The target is a predicted nucleic acid-binding protein containing a PIN domain, from Parafilimonas terrae.

Target sequence: MAFRIMLDSNIILDLSLQRSDDLEDLKSIYRKIIEGEFRCYSTTSIIHTCAHFLIKSVKLQIAKEILLSLLVNVKIIEANHDLVKDAIQSGFIDIEDALQYYTALHHKVDCVLSRDKKFIKAAKPQLPVYDPATFIKKFMN

Starting minibinder sequence: MSIFEKFKNPSDAADFWFLYMKALNVANTGDPEAREKAIEEAKKFFKEKGLDSEFFIKEFLRALDELQ

Backbone model:
Amino acid sequence: MAFRIMLDSNIILDLSLQRSDDLEDLKSIYRKIIEGEFRCYSTTSIIHTCAHFLIKSVKLQIAKEILLSLLVNVKIIEANHDLVKDAIQSGFIDIEDALQYYTALHHKVDCVLSRDKKFIKAAKPQLPVYDPATFIKKFMN
Amino acid sequence: MSIFEKFKNPSDAADFWFLYMKALNVANTGDPEAREKAIEEAKKFFKEKGLDSEFFIKEFLRALDELQ
Repeated sequence: MAFRIMLDSNIILDLSLQRSDDLEDLKSIYRKIIEGEFRCYSTTSIIHTCAHFLIKSVKLQIAKEILLSLLVNVKIIEANHDLVKDAIQSGFIDIEDALQYYTALHHKVDCVLSRDKKFIKAAKPQLPVYDPATFIKKFMN
Repeated sequence: MSIFEKFKNPSDAADFWFLYMKALNVANTGDPEAREKAIEEAKKFFKEKGLDSEFFIKEFLRALDELQ
């Protein structure tokens, strides 16, 4: 009955490349994922986006190992045809955000983590989107 | 198979996961001094945890060498 979360692609990339001003916040959240307090999900679409940017930053074999190492702790969930249509027809401005959000909503994820203020504001009450610092304050004390 | 599966303590698995991700990023630089520092950090970690450092270091080095 672990708390179910999804990380956006930028958070995954910053964690993977061990970078960002809030890296210690990201590490503390990911530690809870490894320890089993949070159950973390991702999608093929997010993995595709992450792979695209990783191969620009690191050698191919390192990118593959980074992705495989993430998948030790992160489970892939998928959207079906009708869910994709619903996401595209939504009011979300960013289609990638819409796909991520509707996939998470369908699989009963409890929250999504993102720093994107527009994504945070667009979220519905039943599936909130929080930045890492807000998430820590609400769920890790 | 997976080195991550060898840890009984989830906190140790987390500590190692972060060490490993750091090492992967260091390996990408091709810097031999940074590589040697990452190896020393891994040796220290395995020793402090009472793990078979010879086995874990061999597996760690094999993974880094395959990523060259």

All structures and binding outcomes described here come from computation, and none from measurement.

The first variant is p.Leu24Arg + p.Asn28Asp, in the binder's first helix. Leu24 rests against target Glu65 and Ile66, while Asn28 hydrogen-bonds to the backbone of target Ser57 and Lys59 and touches Val58 and Ile62. The pair is predicted to impair binding severely, and the starting design remains the incumbent, the best so far. Arg24 forms a salt bridge with target Glu65, but Asp28 loses the backbone hydrogen bonds. A carboxylate cannot donate them as an amide can, which may outweigh the new charge pair.

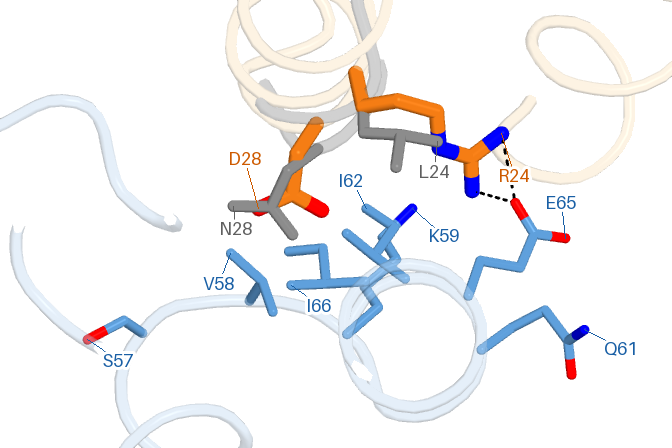
Binder p.Leu24Arg + p.Asn28Asp, with old side chains gray, new ones orange, and target residues, including Ser57, Lys59 and Glu65, blue. The close-ups each come from a single predicted structure, whose polar contacts are dashed; the text goes by what most predictions agree on, which may be fewer bonds.

In p.Ser11Asn + p.Asp15Leu, both positions face target Arg31: Ser11 makes a backbone hydrogen bond to it, and Asp15 a salt bridge. A large impairment of binding is predicted. The variant has no reliable bound arrangement, plausibly because leucine offers the arginine no countercharge.

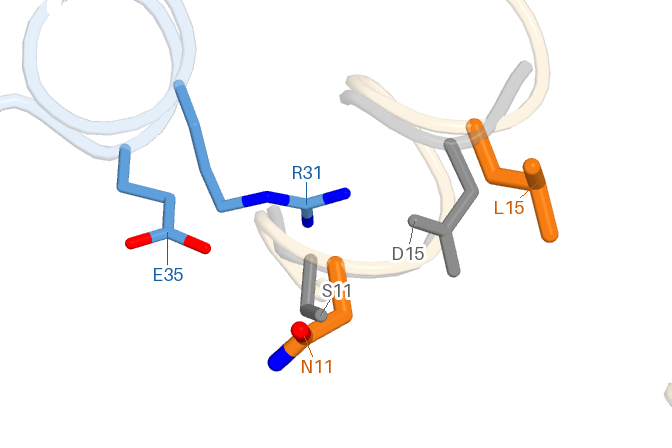
Binder p.Ser11Asn + p.Asp15Leu, overlaid on the incumbent's pose beside target Arg31 and Glu35.

The mutation p.Leu67Phe enlarges a third-helix residue that lies against target Gln61, Ile62 and Glu65. Predicted binding is essentially unchanged, so leucine stays. Phenylalanine meets the same partners, suggesting that the extra bulk finds nothing more to grip.

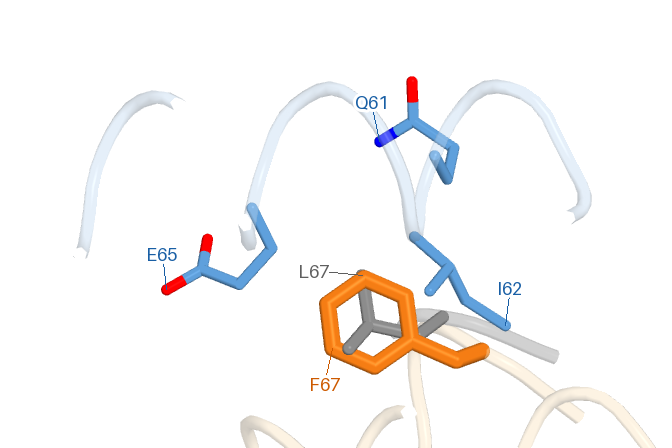
Binder p.Leu67Phe with target Gln61, Ile62 and Glu65.

In the second helix, p.Arg35Tyr replaces a residue with no persistent target contact. It is predicted to improve binding and joins the incumbent. Tyr35 also stays clear of the target; elsewhere, binder Ala63 meets target Glu65 and binder Leu67 leaves target Ile62. These shifts do not readily explain the gain.

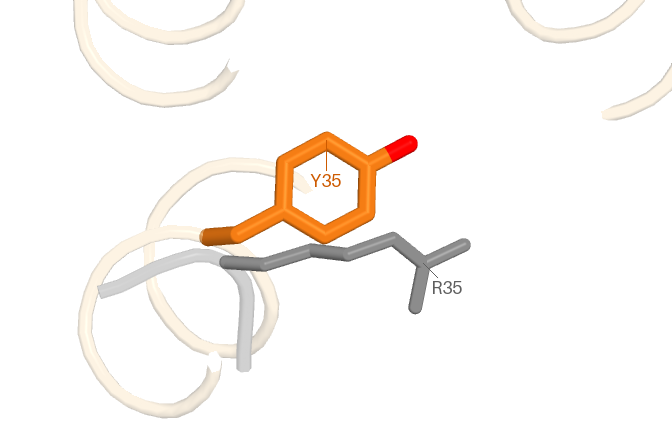
Binder p.Arg35Tyr, with no target residue near enough to be drawn.

The variant p.Phe18Trp + p.Leu24Phe adds bulk along the first helix, where Phe18 leans on target Lys27 and Tyr30, and Leu24 on target Glu65 and Ile66. Together the mutations are predicted to impair binding greatly. No dependable complex emerges, so crowding by either larger ring is only a conjecture.

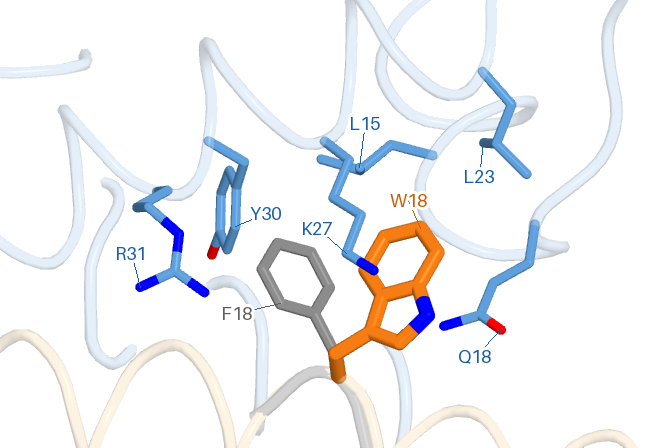
Binder p.Phe18Trp near target Lys27, Tyr30 and Arg31.

With p.Phe18Leu + p.Tyr20Thr, the binder exchanges the ring beside target Lys27 and Tyr30, along with a tyrosine that both touches and hydrogen-bonds to target Glu65. Predicted binding is severely impaired, and the binder cannot be placed with confidence. The smaller side chains probably fall short of the surfaces that the rings cover.

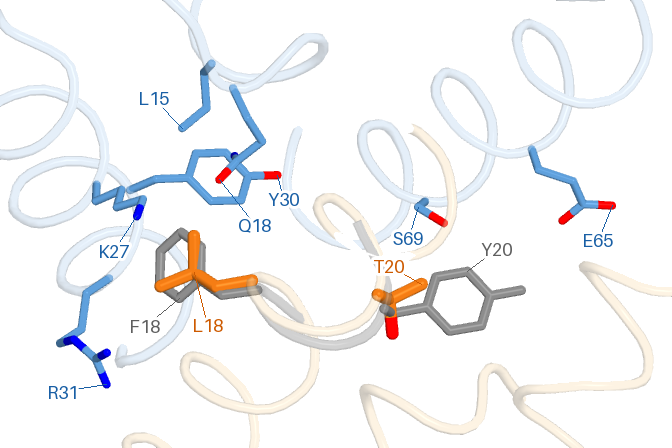
Binder p.Phe18Leu + p.Tyr20Thr with target Lys27, Tyr30 and Glu65.

The same aromatic partners of target Lys27, Tyr30 and Glu65 change in p.Phe18Ile + p.Tyr20Ala. This too is predicted to impair binding heavily, leaving the complex undefined. Both replacements are nonpolar, so hydrophobicity alone seems insufficient at one or both sites.

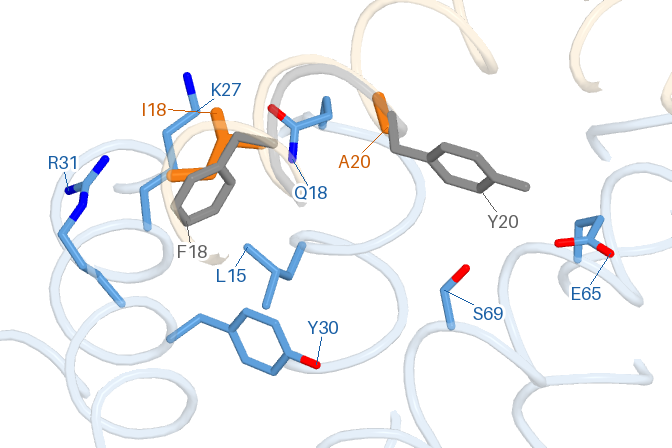
Binder p.Phe18Ile + p.Tyr20Ala with target Lys27, Tyr30 and Glu65.

Next comes p.Ser11His + p.Trp17Met. In the incumbent, Ser11 only grazes target Arg31 and Glu35, whereas Trp17 nestles among target Leu15, Tyr30, Ile34 and Leu70 and hydrogen-bonds to the backbone of Ser69. The prediction is a large impairment of binding, without a credible docked structure. Flexible methionine may fill this hydrophobic site poorly, although histidine could contribute to the loss.

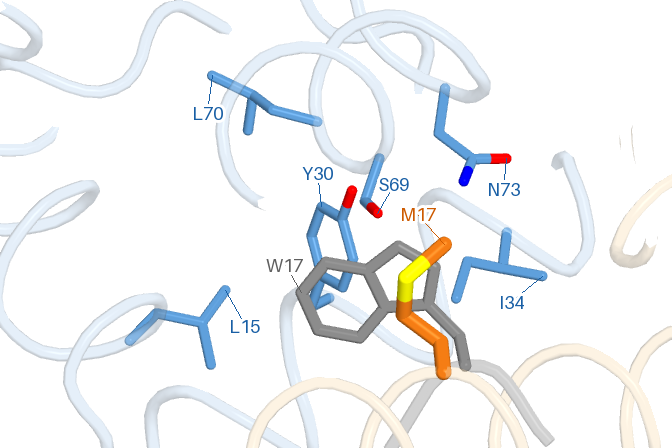
Binder p.Trp17Met among target Leu15, Tyr30, Ile34, Ser69 and Leu70.

On its own, p.Trp17Phe puts a smaller ring in that site and removes the indole nitrogen that bonds to target Ser69. Little change in binding is predicted, and the incumbent keeps tryptophan. Phe17 touches target Tyr30, Ile34 and Ser69, while binder Met21 picks up target Gln18. Aromatic packing thus appears to matter more here than the hydrogen bond.

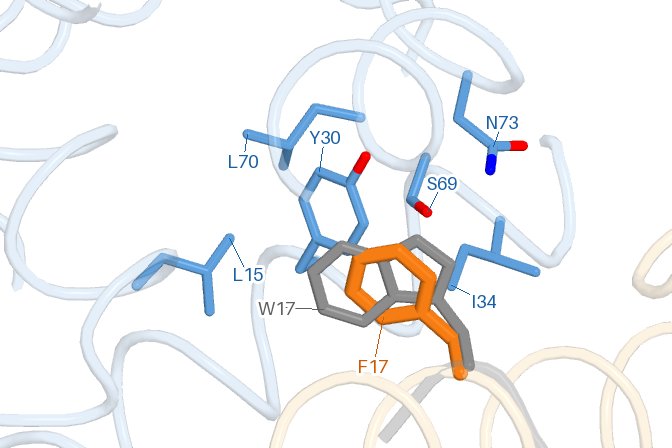
Binder p.Trp17Phe beside target Tyr30, Ile34 and Ser69.

The variant p.Ser11Glu + p.Trp17Ala alters the serine near target Arg31 and Glu35 and the tryptophan lodged by target Tyr30 and Ile34. It is predicted to impair binding sharply, and no trustworthy pose results. Alanine would leave the hydrophobic site largely empty, a likely cause, though the glutamate's effect cannot be separated.

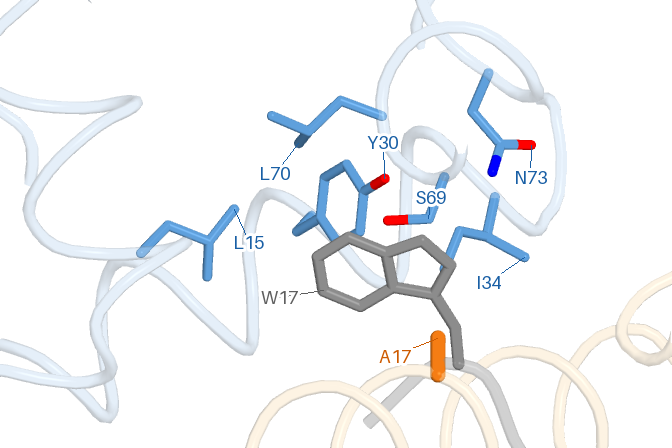
Binder p.Trp17Ala among target Leu15, Tyr30, Ile34 and Leu70.

The mutation p.Tyr20Phe deletes the hydroxyl from the ring that lies against and hydrogen-bonds to target Glu65. Binding is predicted to be greatly impaired. Phe20 merely brushes target Glu65 and Ser69, so the hydroxyl probably both supplies a bond and holds the ring in place. Unlike position 17, this site seems to need its polar group.

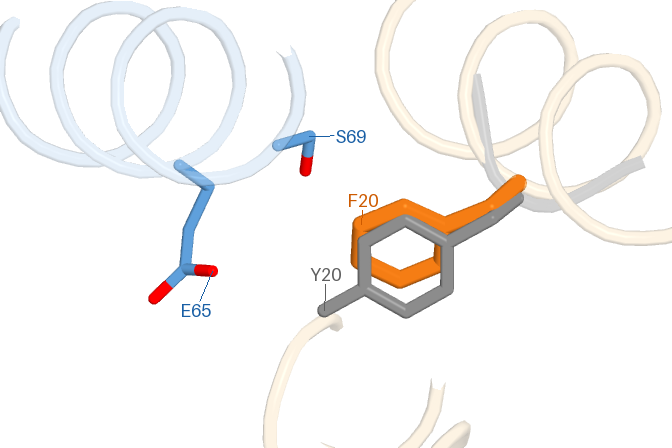
Binder p.Tyr20Phe with target Glu65 and Ser69.

In p.Trp17Leu + p.Tyr20Asn, the occupant of the hydrophobic site and the partner of target Glu65 change together. The combination is predicted to impair binding severely. Leu17 reaches target Tyr30, Ile34 and Ser69, as phenylalanine does, but Asn20 holds no lasting contact. Asparagine can donate a hydrogen bond yet is presumably too short here; whether leucine alone would serve at position 17 remains open.

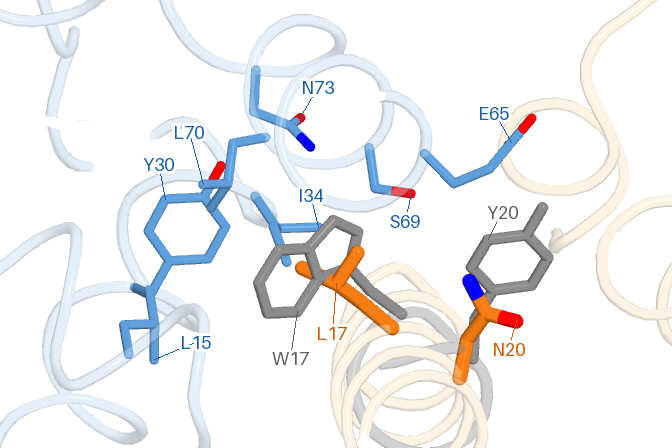
Binder p.Trp17Leu + p.Tyr20Asn with target Tyr30, Ile34, Glu65 and Ser69.

Farther along the first helix, p.Asn25Tyr replaces an amide that hydrogen-bonds to the backbone of target Ser16 and touches Leu17. The mutation is predicted to impair binding. Tyr25 preserves both interactions and adds target Val58 and Ile66, so the contacts do not explain the loss. Accommodating the ring may cost more than its packing returns.

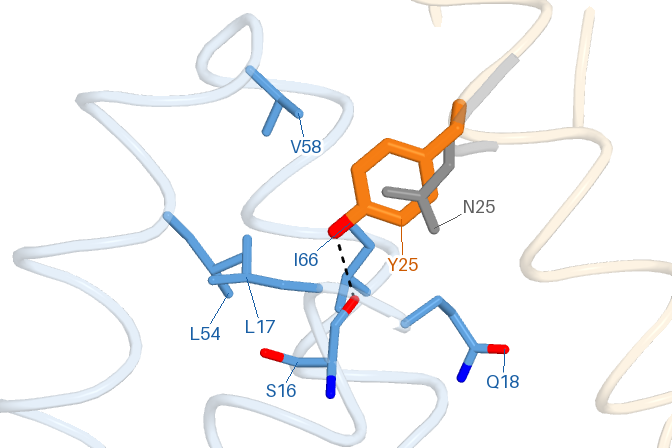
Binder p.Asn25Tyr near target Ser16, Leu17, Val58 and Ile66.

The variant p.Phe4Leu + p.Ile57Leu changes a loop residue resting on target Ser69 and Val72 and a third-helix residue without a stable target contact. An improvement in binding is predicted, and both mutations are carried forward. Leu4 keeps the same partners, and Leu57 stays off the interface. Binder Glu5 now meets target Val72, while binder Met21 trades target Ser16 and Ile66 for Gln18 and Ser69. A subtle reseating may be responsible, but neither mutation can be credited alone.

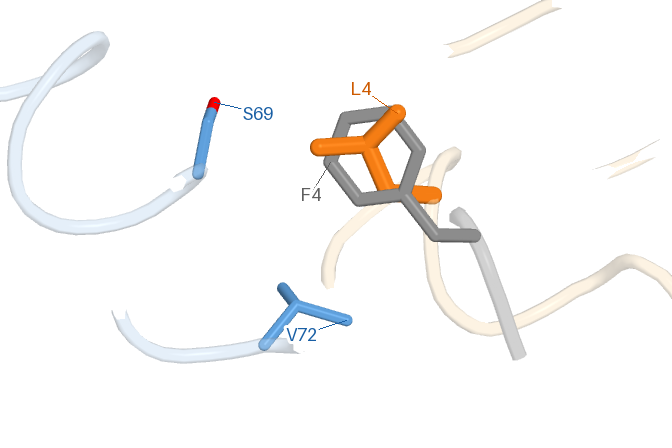
Binder p.Phe4Leu against target Ser69 and Val72.

With p.Ser11Asn + p.Trp17Gln, amides replace the serine skimming target Arg31 and Glu35 and the tryptophan among target Leu15, Tyr30, Ile34 and Leu70. Predicted binding is drastically impaired, with no well-defined complex. Polar glutamine is probably a poor match for those largely nonpolar neighbors.

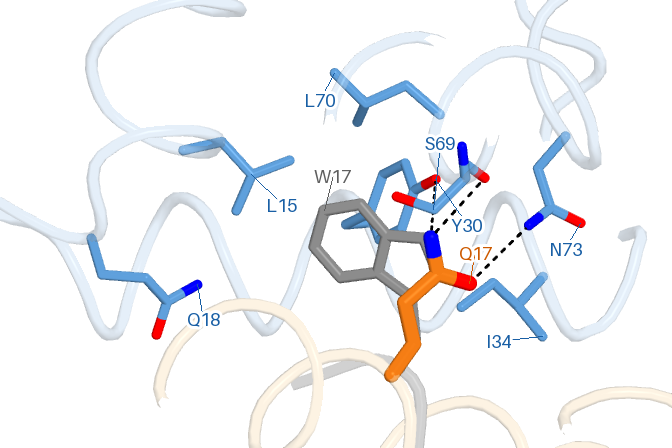
Binder p.Trp17Gln among target Leu15, Tyr30, Ile34 and Leu70.

The single mutation p.Asp15Ile replaces the salt-bridge partner of target Arg31. It is predicted to impair binding profoundly, and the binder's placement becomes uncertain. This isolates position 15 and supports the inference that the earlier leucine variant also suffers from losing the charge pair.

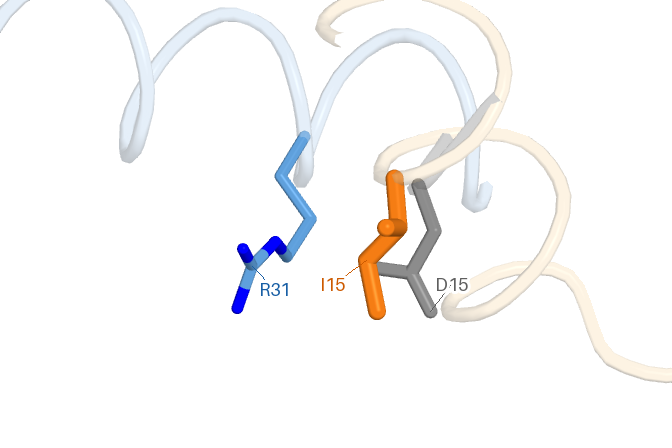
Binder p.Asp15Ile opposite target Arg31.

In p.Ser2Glu + p.Met21Asn, the loop serine lightly touches target Val72, and the first-helix methionine lies on target Gln18 and Ser69. A severe impairment of binding is predicted. Glu2 has no regular partner, while Asn21 hydrogen-bonds to target Ser69 but gives up methionine's packing. The new bond may be poor compensation for a long, adaptable nonpolar chain, though the glutamate could also matter.

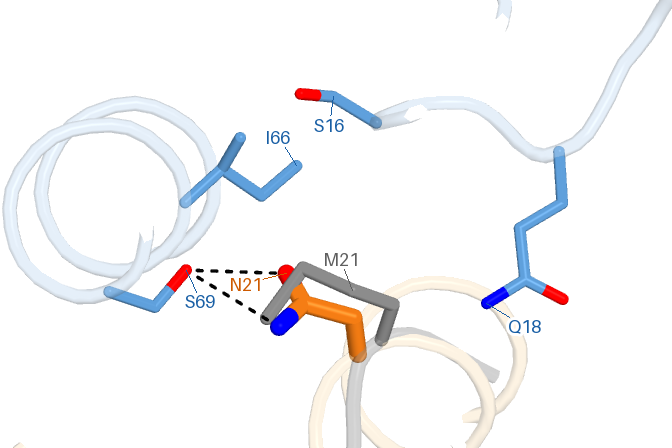
Binder p.Met21Asn with target Ser16, Gln18, Ile66 and Ser69.

The variant p.Phe18Trp + p.Lys22Arg enlarges the ring now touching target Lys27, Tyr30 and Arg31, and exchanges a lysine that grazes target Gln18. The pair is predicted to impair binding. Trp18 trades target Arg31 for Leu15 and makes a backbone hydrogen bond with Gln18, while Arg22 remains peripheral. Binder Trp17 loses target Leu15 and its bond to Ser69. The adjacent indoles may crowd each other, although Phe17 forgoes those same contacts without evident cost.

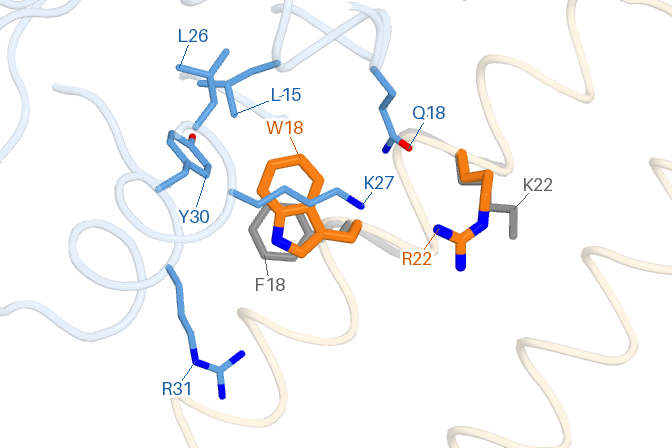
Binder p.Phe18Trp + p.Lys22Arg with target Leu15, Gln18, Lys27 and Tyr30.

The mutations p.Lys22Asp + p.Ala27Leu affect first-helix residues that just reach target Gln18 and Ile62, respectively. They are predicted to improve binding and enter the incumbent. Asp22 now sits against target Gln18 and Leu27 against target Ile62, while binder Trp17 adds packing with target Ser69. Firmer contact at the margins probably helps, with leucine a natural match for isoleucine, but the separate contributions are unknown.

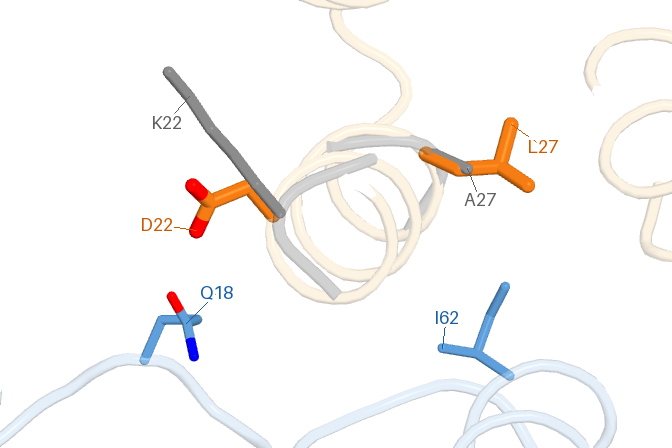
Binder p.Lys22Asp + p.Ala27Leu with target Gln18 and Ile62.

The best design overall carries p.Phe4Leu + p.Lys22Asp + p.Ala27Leu + p.Arg35Tyr + p.Ile57Leu. Together these are predicted to improve binding greatly over the start, with a confidently modelled interface.

Final sequence: MSILEKFKNPSDAADFWFLYMDALNVLNTGDPEAYEKAIEEAKKFFKEKGLDSEFFLKEFLRALDELQ

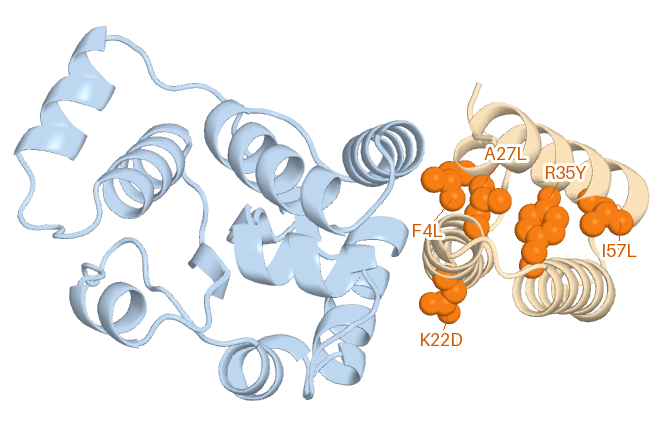
The final complex, with the target pale blue, the binder pale orange, and side chains that differ from the start as orange spheres.

The predictions favor a binder whose first helix carries the interface. The clearest preferences are an acid at binder position 15 for target Arg31, tryptophan or phenylalanine at 17 for the hydrophobic site around target Tyr30 and Ile34, and tyrosine at 20 to hydrogen-bond with target Glu65. Asparagine is preferred to tyrosine at binder position 25, beside the backbone of target Ser16. Paired mutations suggest, less certainly, keeping binder Phe18, Met21 and Leu24 for packing, and Asn28 as a donor to the backbone of target Ser57 and Lys59.

Predicted gains lie around this core: binder Asp22 with Leu27 at its margins, Leu4 in the loop together with Leu57, and Tyr35 away from the target. The predictions disfavor removing the salt bridge or the tyrosine hydroxyl, and they disfavor variants that put small or polar residues in the hydrophobic site or larger rings at binder positions 18, 24 and 25, even where those rings add contacts.